User: What is the target?

Model: It is the sulfur carrier subunit of molybdopterin synthase from a Planctomycetaceae bacterium.

User: Here is its sequence: MVTIRLPESLAKYCGGRRDQQVGVGTVAAAIDELVDSFPDIGSRVLDESGRLRVHLMVLCNDQAVRPGDFETQELVDGDELSLLFLAGGG

And here is the starting nanobody: EVQLVESGGGLVQPGGSLRLSCAASGYTGIILIAGWYRQAPGKGREFVAAIDIDDYTEYADSVKGRFTISRDNSKNTVYLQMNSLRAEDTAVYYCAALILSRRVRTYWGQGTQVTVSS

A model of the two together, with the target as the first chain:
Amino acid sequence: MVTIRLPESLAKYCGGRRDQQVGVGTVAAAIDELVDSFPDIGSRVLDESGRLRVHLMVLCNDQAVRPGDFETQELVDGDELSLLFLAGGG
Amino acid sequence: EVQLVESGGGLVQPGGSLRLSCAASGYTGIILIAGWYRQAPGKGREFVAAIDIDDYTEYADSVKGRFTISRDNSKNTVYLQMNSLRAEDTAVYYCAALILSRRVRTYWGQGTQVTVSS
């Protein structure tokens, strides 16, 4: 299982909890599973084309994941993805 | 210490153009995302545009087709080219950067005024 840590401002779309569990796969697949489980978060995290919004950054175990690597970077059991907004970080 | 300094604001007539610059200094980490927000008097801060480390861009619907964000890594500078300006674009424009060093933090500039008026 992989843990997704949400920005505090998005917890309300996931039942008030910042931490969500998803299966292993790519970074992109993890985000897709989150949106499938909580559809109301979709427009807050994905753009119209289904890519992660540019002003949202992903860290895997506190290391930045380049947007170009979302579709290919594989996650392992116990990984933690953190989602951070550009504006929400300040 | 990290500093973001905006410049290029000013008074311009409707239909005119301005180019904003945001020079970043005083950091030892990596800028993950840089962007522009704006705040008109009596309103909340509004997203304008962002660019990431892979040069993907995002724009608010209200500025698409008129504004272009870009960056020059050799100068640690982010630009916002604003064309076809309208009165409703009048605001203080703030540069923001999400910087990864030991921790990820957002830094803000002091703002530059853009006024679109006849």

Where do they meet?

Model: The site spans the target's loop around His55, strand residues Met57 and Leu84, the Arg66 to Gly68 stretch, and the tail around Leu86. All structures and binding outcomes here are computed predictions, not measurements. Each round edits the incumbent, the best binder so far.

User: In CDR2, aspartate 54 forms a salt bridge with target Arg66 and a hydrogen bond to the Gly68 backbone. What does aspartate 54 to asparagine do?

Model: It ranks about the same and is not kept. Asn54 only grazes target Pro67 and Gly68, suggesting the salt bridge is dispensable.

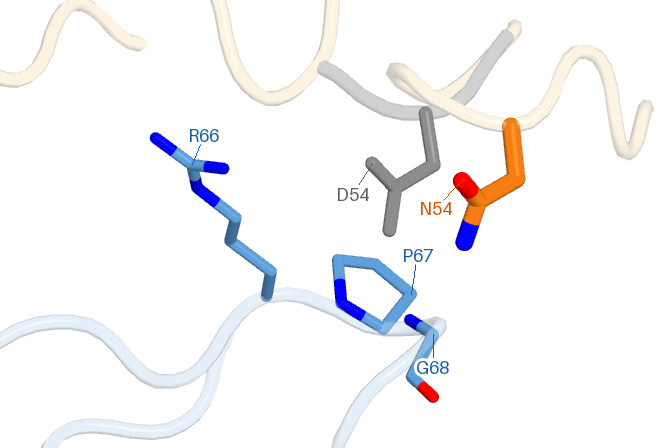
Aspartate 54 to asparagine, with the old side chain gray, the new one orange, and target Arg66, Pro67 and Gly68 blue. These views use one predicted model apiece and draw its polar contacts as dashes; only those that persist from model to model count as bonds in the text.

User: And aspartate 52 to methionine, where CDR2 rests on target Val54 and Pro67?

Model: Predicted binding is weaker. No reliable pose emerges, but the longer side chain may not fit.

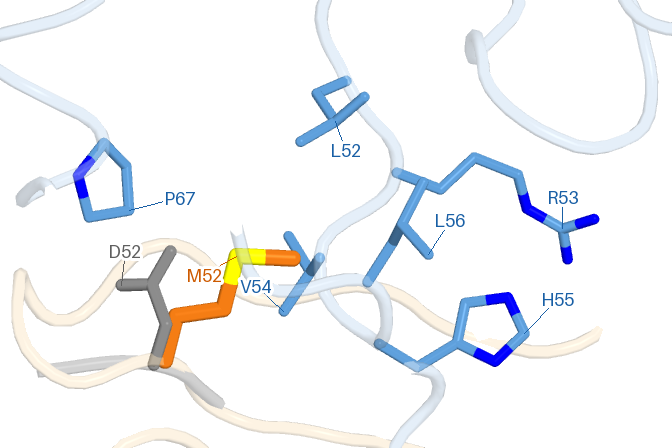
Aspartate 52 to methionine, overlaid on the earlier pose near target Val54 and Pro67.

User: What about tyrosine 56 to tryptophan, another CDR2 contact with target Pro67?

Model: The ranking hardly moves, so the incumbent stays. Trp56 lies against target Arg51 instead, perhaps an even trade.

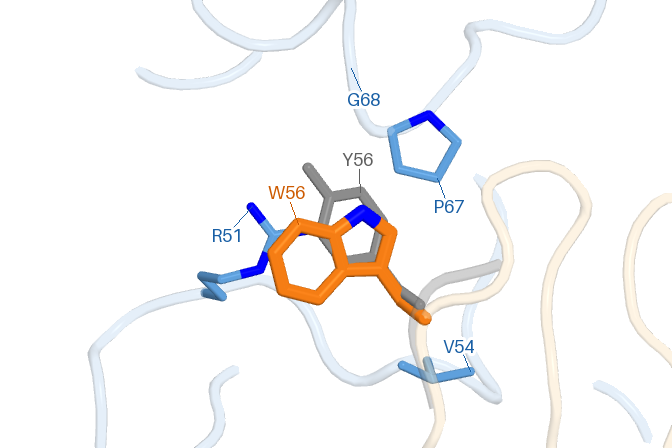
Tyrosine 56 to tryptophan, with target Arg51 and Pro67.

User: CDR2 also touches target His55 through Ala50. How does alanine 50 to leucine fare?

Model: It brings a large predicted loss. The pose is uncertain, though leucine plausibly crowds the histidine.

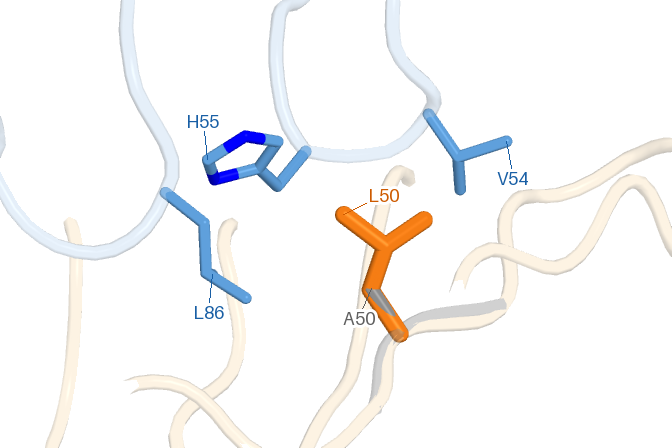
Alanine 50 to leucine, overlaid on the earlier pose beside target Val54 and His55.

User: What of glycine 35 to leucine, where CDR1 just brushes target Leu86?

Model: That ranks far worse, with no dependable pose. A branched side chain may be hard to accommodate here.

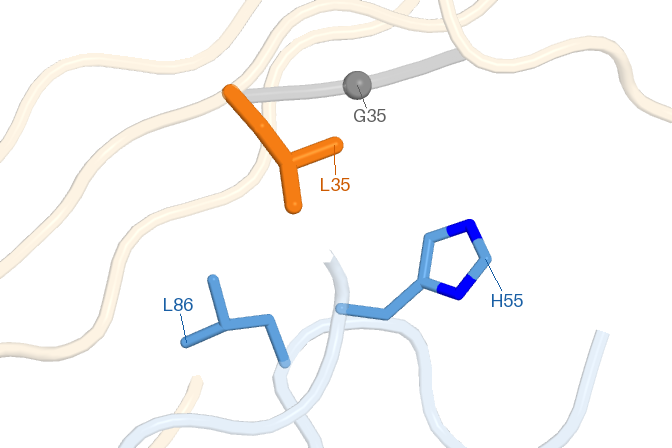
Glycine 35 to leucine, with target His55 and Leu86.

User: Back against target His55, what about alanine 50 to serine?

Model: Predicted binding is much weaker, and the placement is unresolved. Since leucine also loses, the position seems to need something both small and nonpolar.

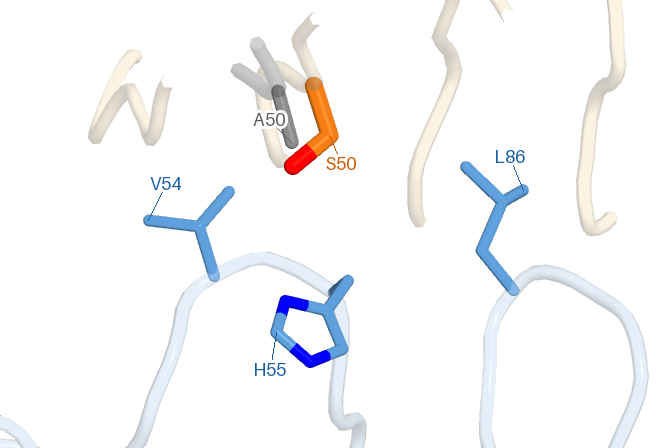
Alanine 50 to serine, with target Val54, His55 and Leu86.

User: One round combines leucine 32 to serine, isoleucine 51 to glutamine, aspartate 52 to glutamate and aspartate 54 to threonine. Leu32 in CDR1 touches target Met57 and Ala64, while the CDR2 trio lies along target Val54 and Arg66 to Gly68. What happens?

Model: The combination ranks far worse and has no trustworthy pose. Lost hydrophobic packing could contribute, but no single edit can be blamed.

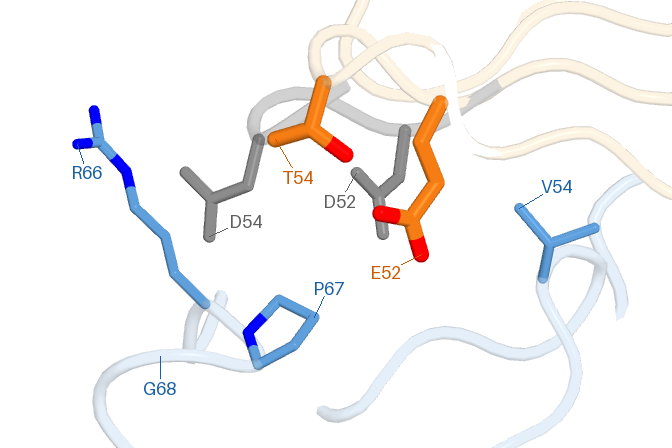
Aspartate 52 to glutamate and aspartate 54 to threonine, with target Val54, Arg66 and Pro67.

User: In CDR3, Leu98 leans on target Met57. What does leucine 98 to threonine do?

Model: The predicted loss is large, leaving no clear pose. A shorter, polar side chain probably covers the methionine poorly.

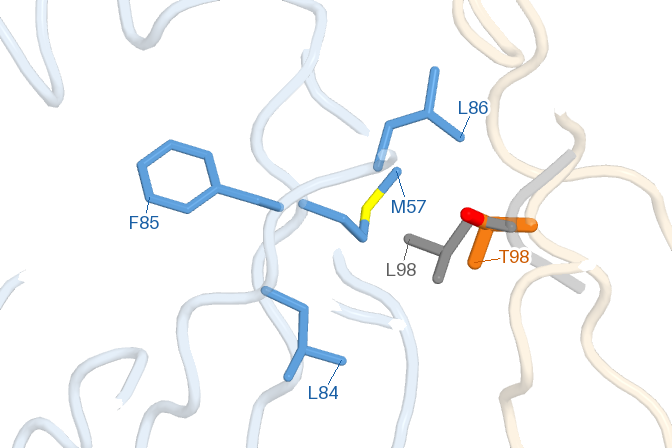
Leucine 98 to threonine, overlaid on the earlier pose near target Met57 and Leu86.

User: And leucine 98 to valine, at that same contact?

Model: It too ranks far worse, without a settled pose. Valine is nonpolar, so reach or shape likely matters as well.

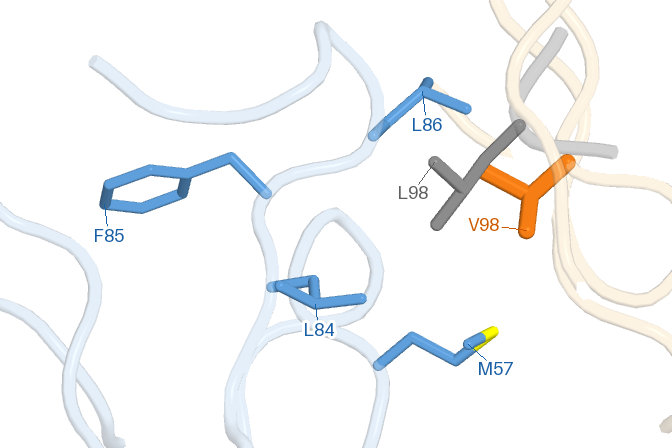
Leucine 98 to valine, with target Met57, Leu84 and Leu86.

User: Ile33 in CDR1 nestles among target His55, Leu56, Met57 and Leu86. What about isoleucine 33 to glutamate?

Model: Predicted binding is far weaker. The geometry is uncertain, but burying a charge in this largely hydrophobic patch would be costly.

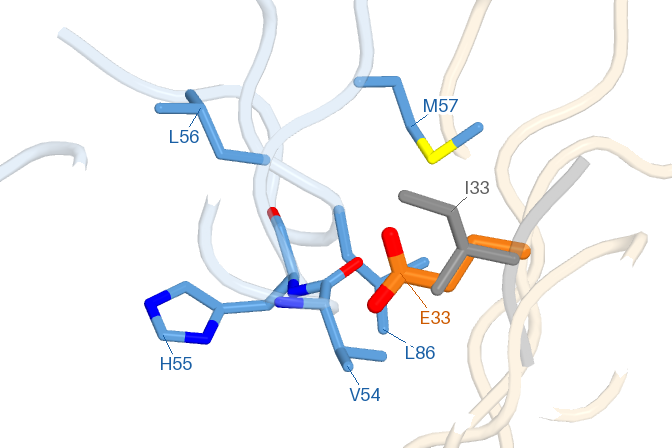
Isoleucine 33 to glutamate, with target His55, Leu56, Met57 and Leu86.

User: Take aspartate 52 to tyrosine, threonine 57 to tyrosine, alanine 97 to methionine and leucine 100 to serine together. Asp52 meets target Val54 and Pro67, and the others skim target Val54, Leu86 and Ala64, respectively. How does it rank?

Model: Far worse, so the starting design remains the incumbent. Added bulk may be responsible, though there is no reliable pose to confirm it.

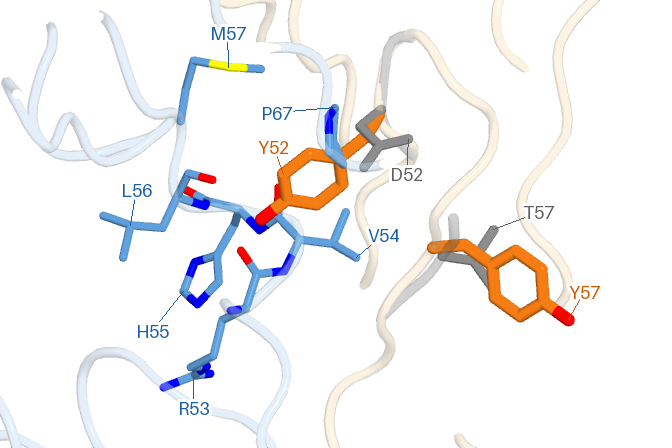
Aspartate 52 to tyrosine and threonine 57 to tyrosine, overlaid on the earlier pose near target Val54 and Pro67.

User: What about aspartate 52 to asparagine alone, against target Val54 and Pro67?

Model: It is a predicted gain and becomes the incumbent. Asn52 keeps both contacts. Binder Asp54 now also touches target Pro67 and binder Leu98 reaches target Leu86, while binder Leu32 leaves target Ala64. Removing charge while preserving size probably suits these nonpolar neighbours.

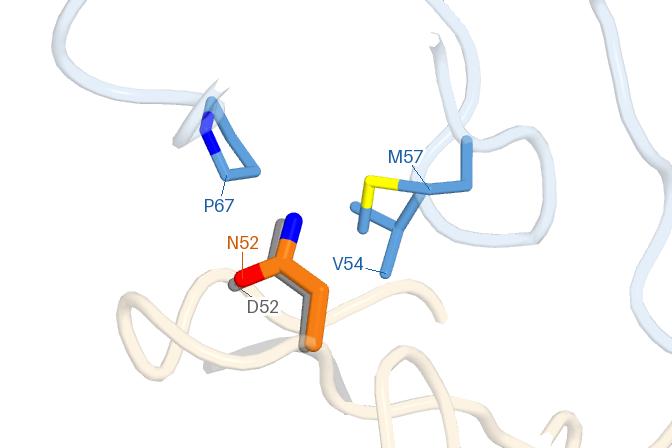
Aspartate 52 to asparagine, with target Val54, Met57 and Pro67.

User: Thr106 in CDR3 rests on target Leu86 and hydrogen bonds to its backbone. What follows from threonine 106 to asparagine?

Model: It ranks worse. Asn106 bonds to the backbone of target Phe85, Leu86 and Gly88, but that may not repay the lost packing on the leucine.

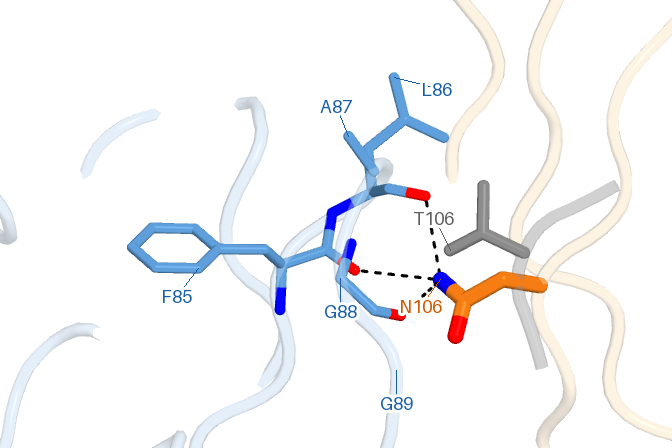
Threonine 106 to asparagine, with target Phe85, Leu86 and Gly88.

User: Consider alanine 50 to glycine, aspartate 54 to leucine, tyrosine 56 to phenylalanine and leucine 98 to valine. In order, the old residues contact target His55, Arg66 to Gly68, Pro67 and Leu86. What is the result?

Model: A large predicted loss, with no convincing pose. Val98 already loses on its own in the starting design, but its share here is unknown.

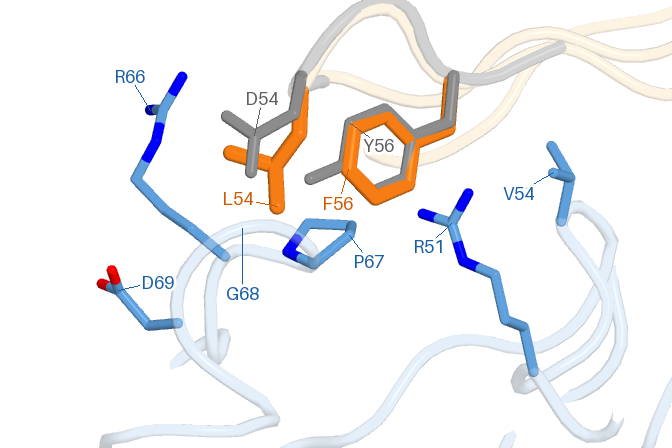
Aspartate 54 to leucine and tyrosine 56 to phenylalanine, overlaid on the earlier pose near target Arg66 and Pro67.

User: With binder Leu98 now on target Leu86, how does leucine 98 to tyrosine do?

Model: It ranks far worse. Tyr98 touches target Met57, Leu84, Phe85 and Leu86 and bonds to the Phe85 backbone. Binder contacts with target Leu56 and Pro67 disappear, yet the contacts do not readily explain so large a drop.

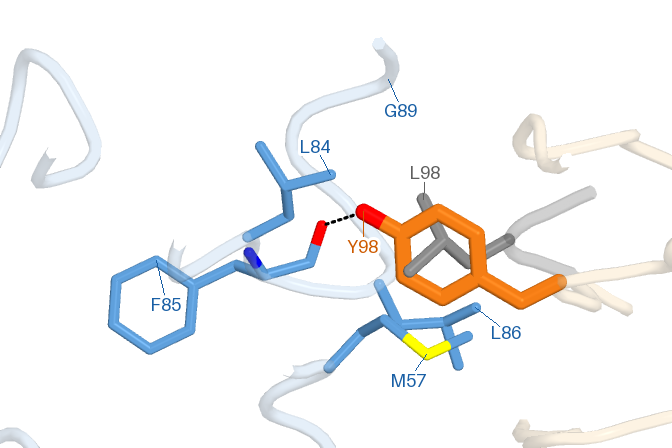
Leucine 98 to tyrosine, with target Met57, Leu84, Phe85 and Leu86.

User: Suppose aspartate 54 to glutamate, leucine 98 to tyrosine, leucine 100 to glutamate and threonine 106 to asparagine come together. Asp54 engages target Arg66 to Gly68, Leu98 and Thr106 touch target Leu86, and Leu100 has no steady partner. What then?

Model: Predicted binding is stronger, and all four edits join the incumbent. Glu54 keeps target Pro67 and Gly68 but gives up the salt bridge. Tyr98 covers target Met57, Leu84 and Leu86 and bonds to the Phe85 backbone. Glu100 grazes target Ala64 and Arg66, and Asn106 meets target Gly89. Tyr98 and Asn106 each lose alone, so the edits seem to depend on one another.

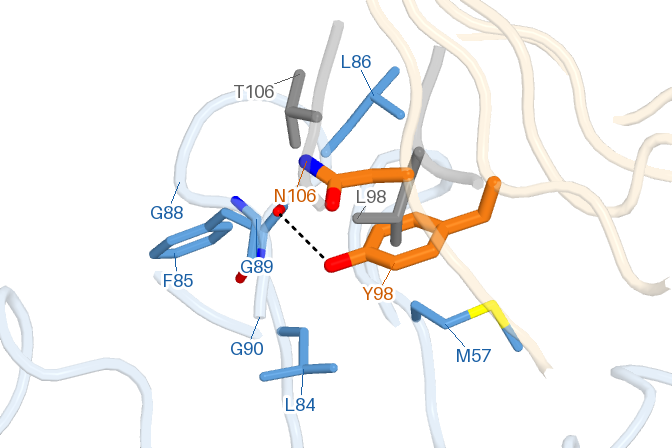
Leucine 98 to tyrosine and threonine 106 to asparagine, with target Met57, Phe85, Leu86 and Gly89.

User: How about isoleucine 51 to tryptophan, glutamate 54 to phenylalanine, alanine 96 to leucine and asparagine 106 to serine? Ile51 brushes target Val54, Glu54 meets target Pro67 and Gly68, Ala96 touches target Leu86, and Asn106 touches target Gly89.

Model: The predicted loss is large. The pose shifts, with Phe54 against target Met57, Ala64, Arg66 and Pro67. Leu96 stays on target Leu86, while Trp51 and Ser106 find no steady partner. Binder Ile33, Phe47 and Ala50 all lose target His55, a plausible cause.

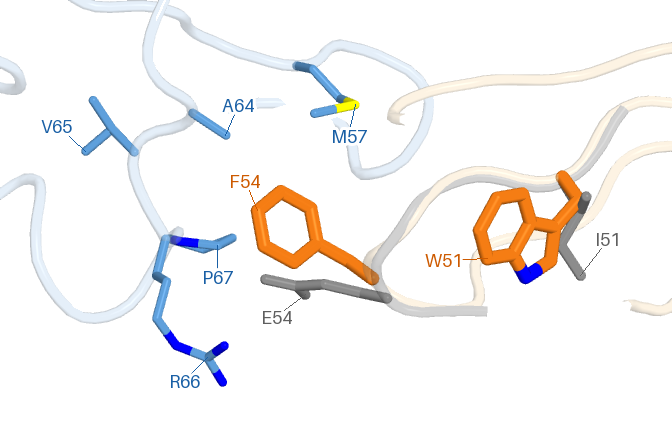
Glutamate 54 to phenylalanine and isoleucine 51 to tryptophan, with the old binder overlaid on the new pose near target Met57, Arg66 and Pro67.

User: Binder Gly35 still scarcely reaches target Leu86. What does glycine 35 to methionine do?

Model: It ranks better and is carried forward. Met35 lies against target His55 and Leu86. Binder Glu58 gains a bond to the target His55 backbone and binder Lys64 a salt bridge with target Glu48, though some tail contacts go. Unbranched, flexible methionine may fill space that leucine cannot, although leucine's result comes from a different background.

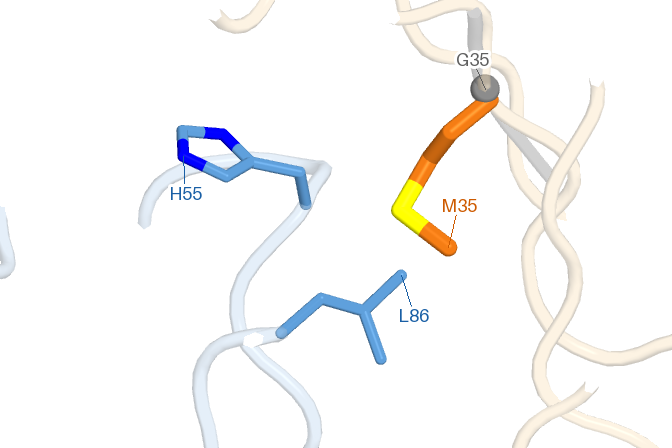
Glycine 35 to methionine, with target His55 and Leu86.

User: Binder Tyr98 now covers target Met57, Leu84 and Leu86 and bonds to the Leu86 backbone. What about tyrosine 98 to leucine?

Model: Predicted binding is much weaker. Leu98 touches only target Met57, and binder Met35 loses target His55. The earlier preference is reversed, suggesting that tyrosine's reach and hydrogen bond pay off only with suitable neighbours.

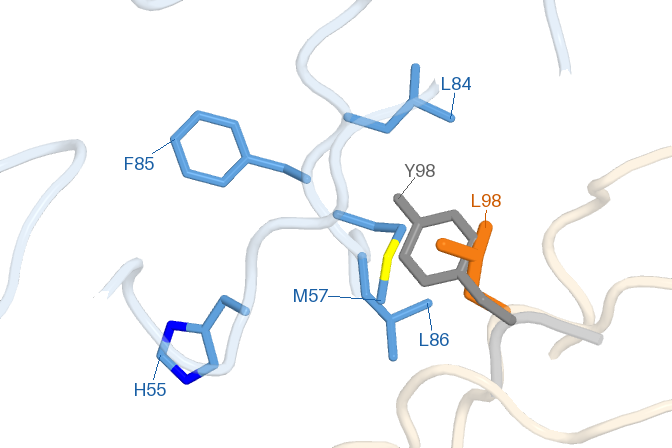
Tyrosine 98 to leucine, with target His55, Met57, Leu84 and Leu86.

User: Which design is best overall?

Model: The incumbent carrying Met35, Asn52, Glu54, Tyr98, Glu100 and Asn106 ranks far better than the start and has a confidently predicted interface.

Its sequence is: EVQLVESGGGLVQPGGSLRLSCAASGYTGIILIAMWYRQAPGKGREFVAAINIEDYTEYADSVKGRFTISRDNSKNTVYLQMNSLRAEDTAVYYCAAYIESRRVRNYWGQGTQVTVSS

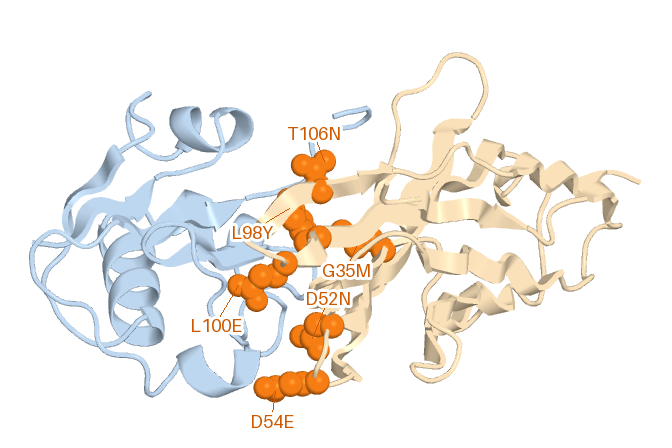
The whole final complex, with the target pale blue, the binder pale orange, and side chains that differ from the start as orange spheres.

User: What does this target want from a binder?

Model: The predictions favor hydrophobic cover over target His55, Met57 and Leu86. The binder supplies it with Ile33, flexible Met35, small Ala50, the framework aromatics Tyr37, Phe47 and Trp108, and Tyr98 when its companion edits are present.

Around that core, they favor compact, neutral Asn52 against target Val54. The modelled rim is polar: binder Glu54 bonds to the target Gly68 backbone, and binder Glu58, Lys64 and Glu100 pair with target Arg53, Glu48 and Arg66, though no round isolates those pairs.

They disfavor a negative charge at binder position 33, leucine at 35, bulk or polarity at 50, long side chains at 52, short ones at 98, and combinations that pull the binder off target His55.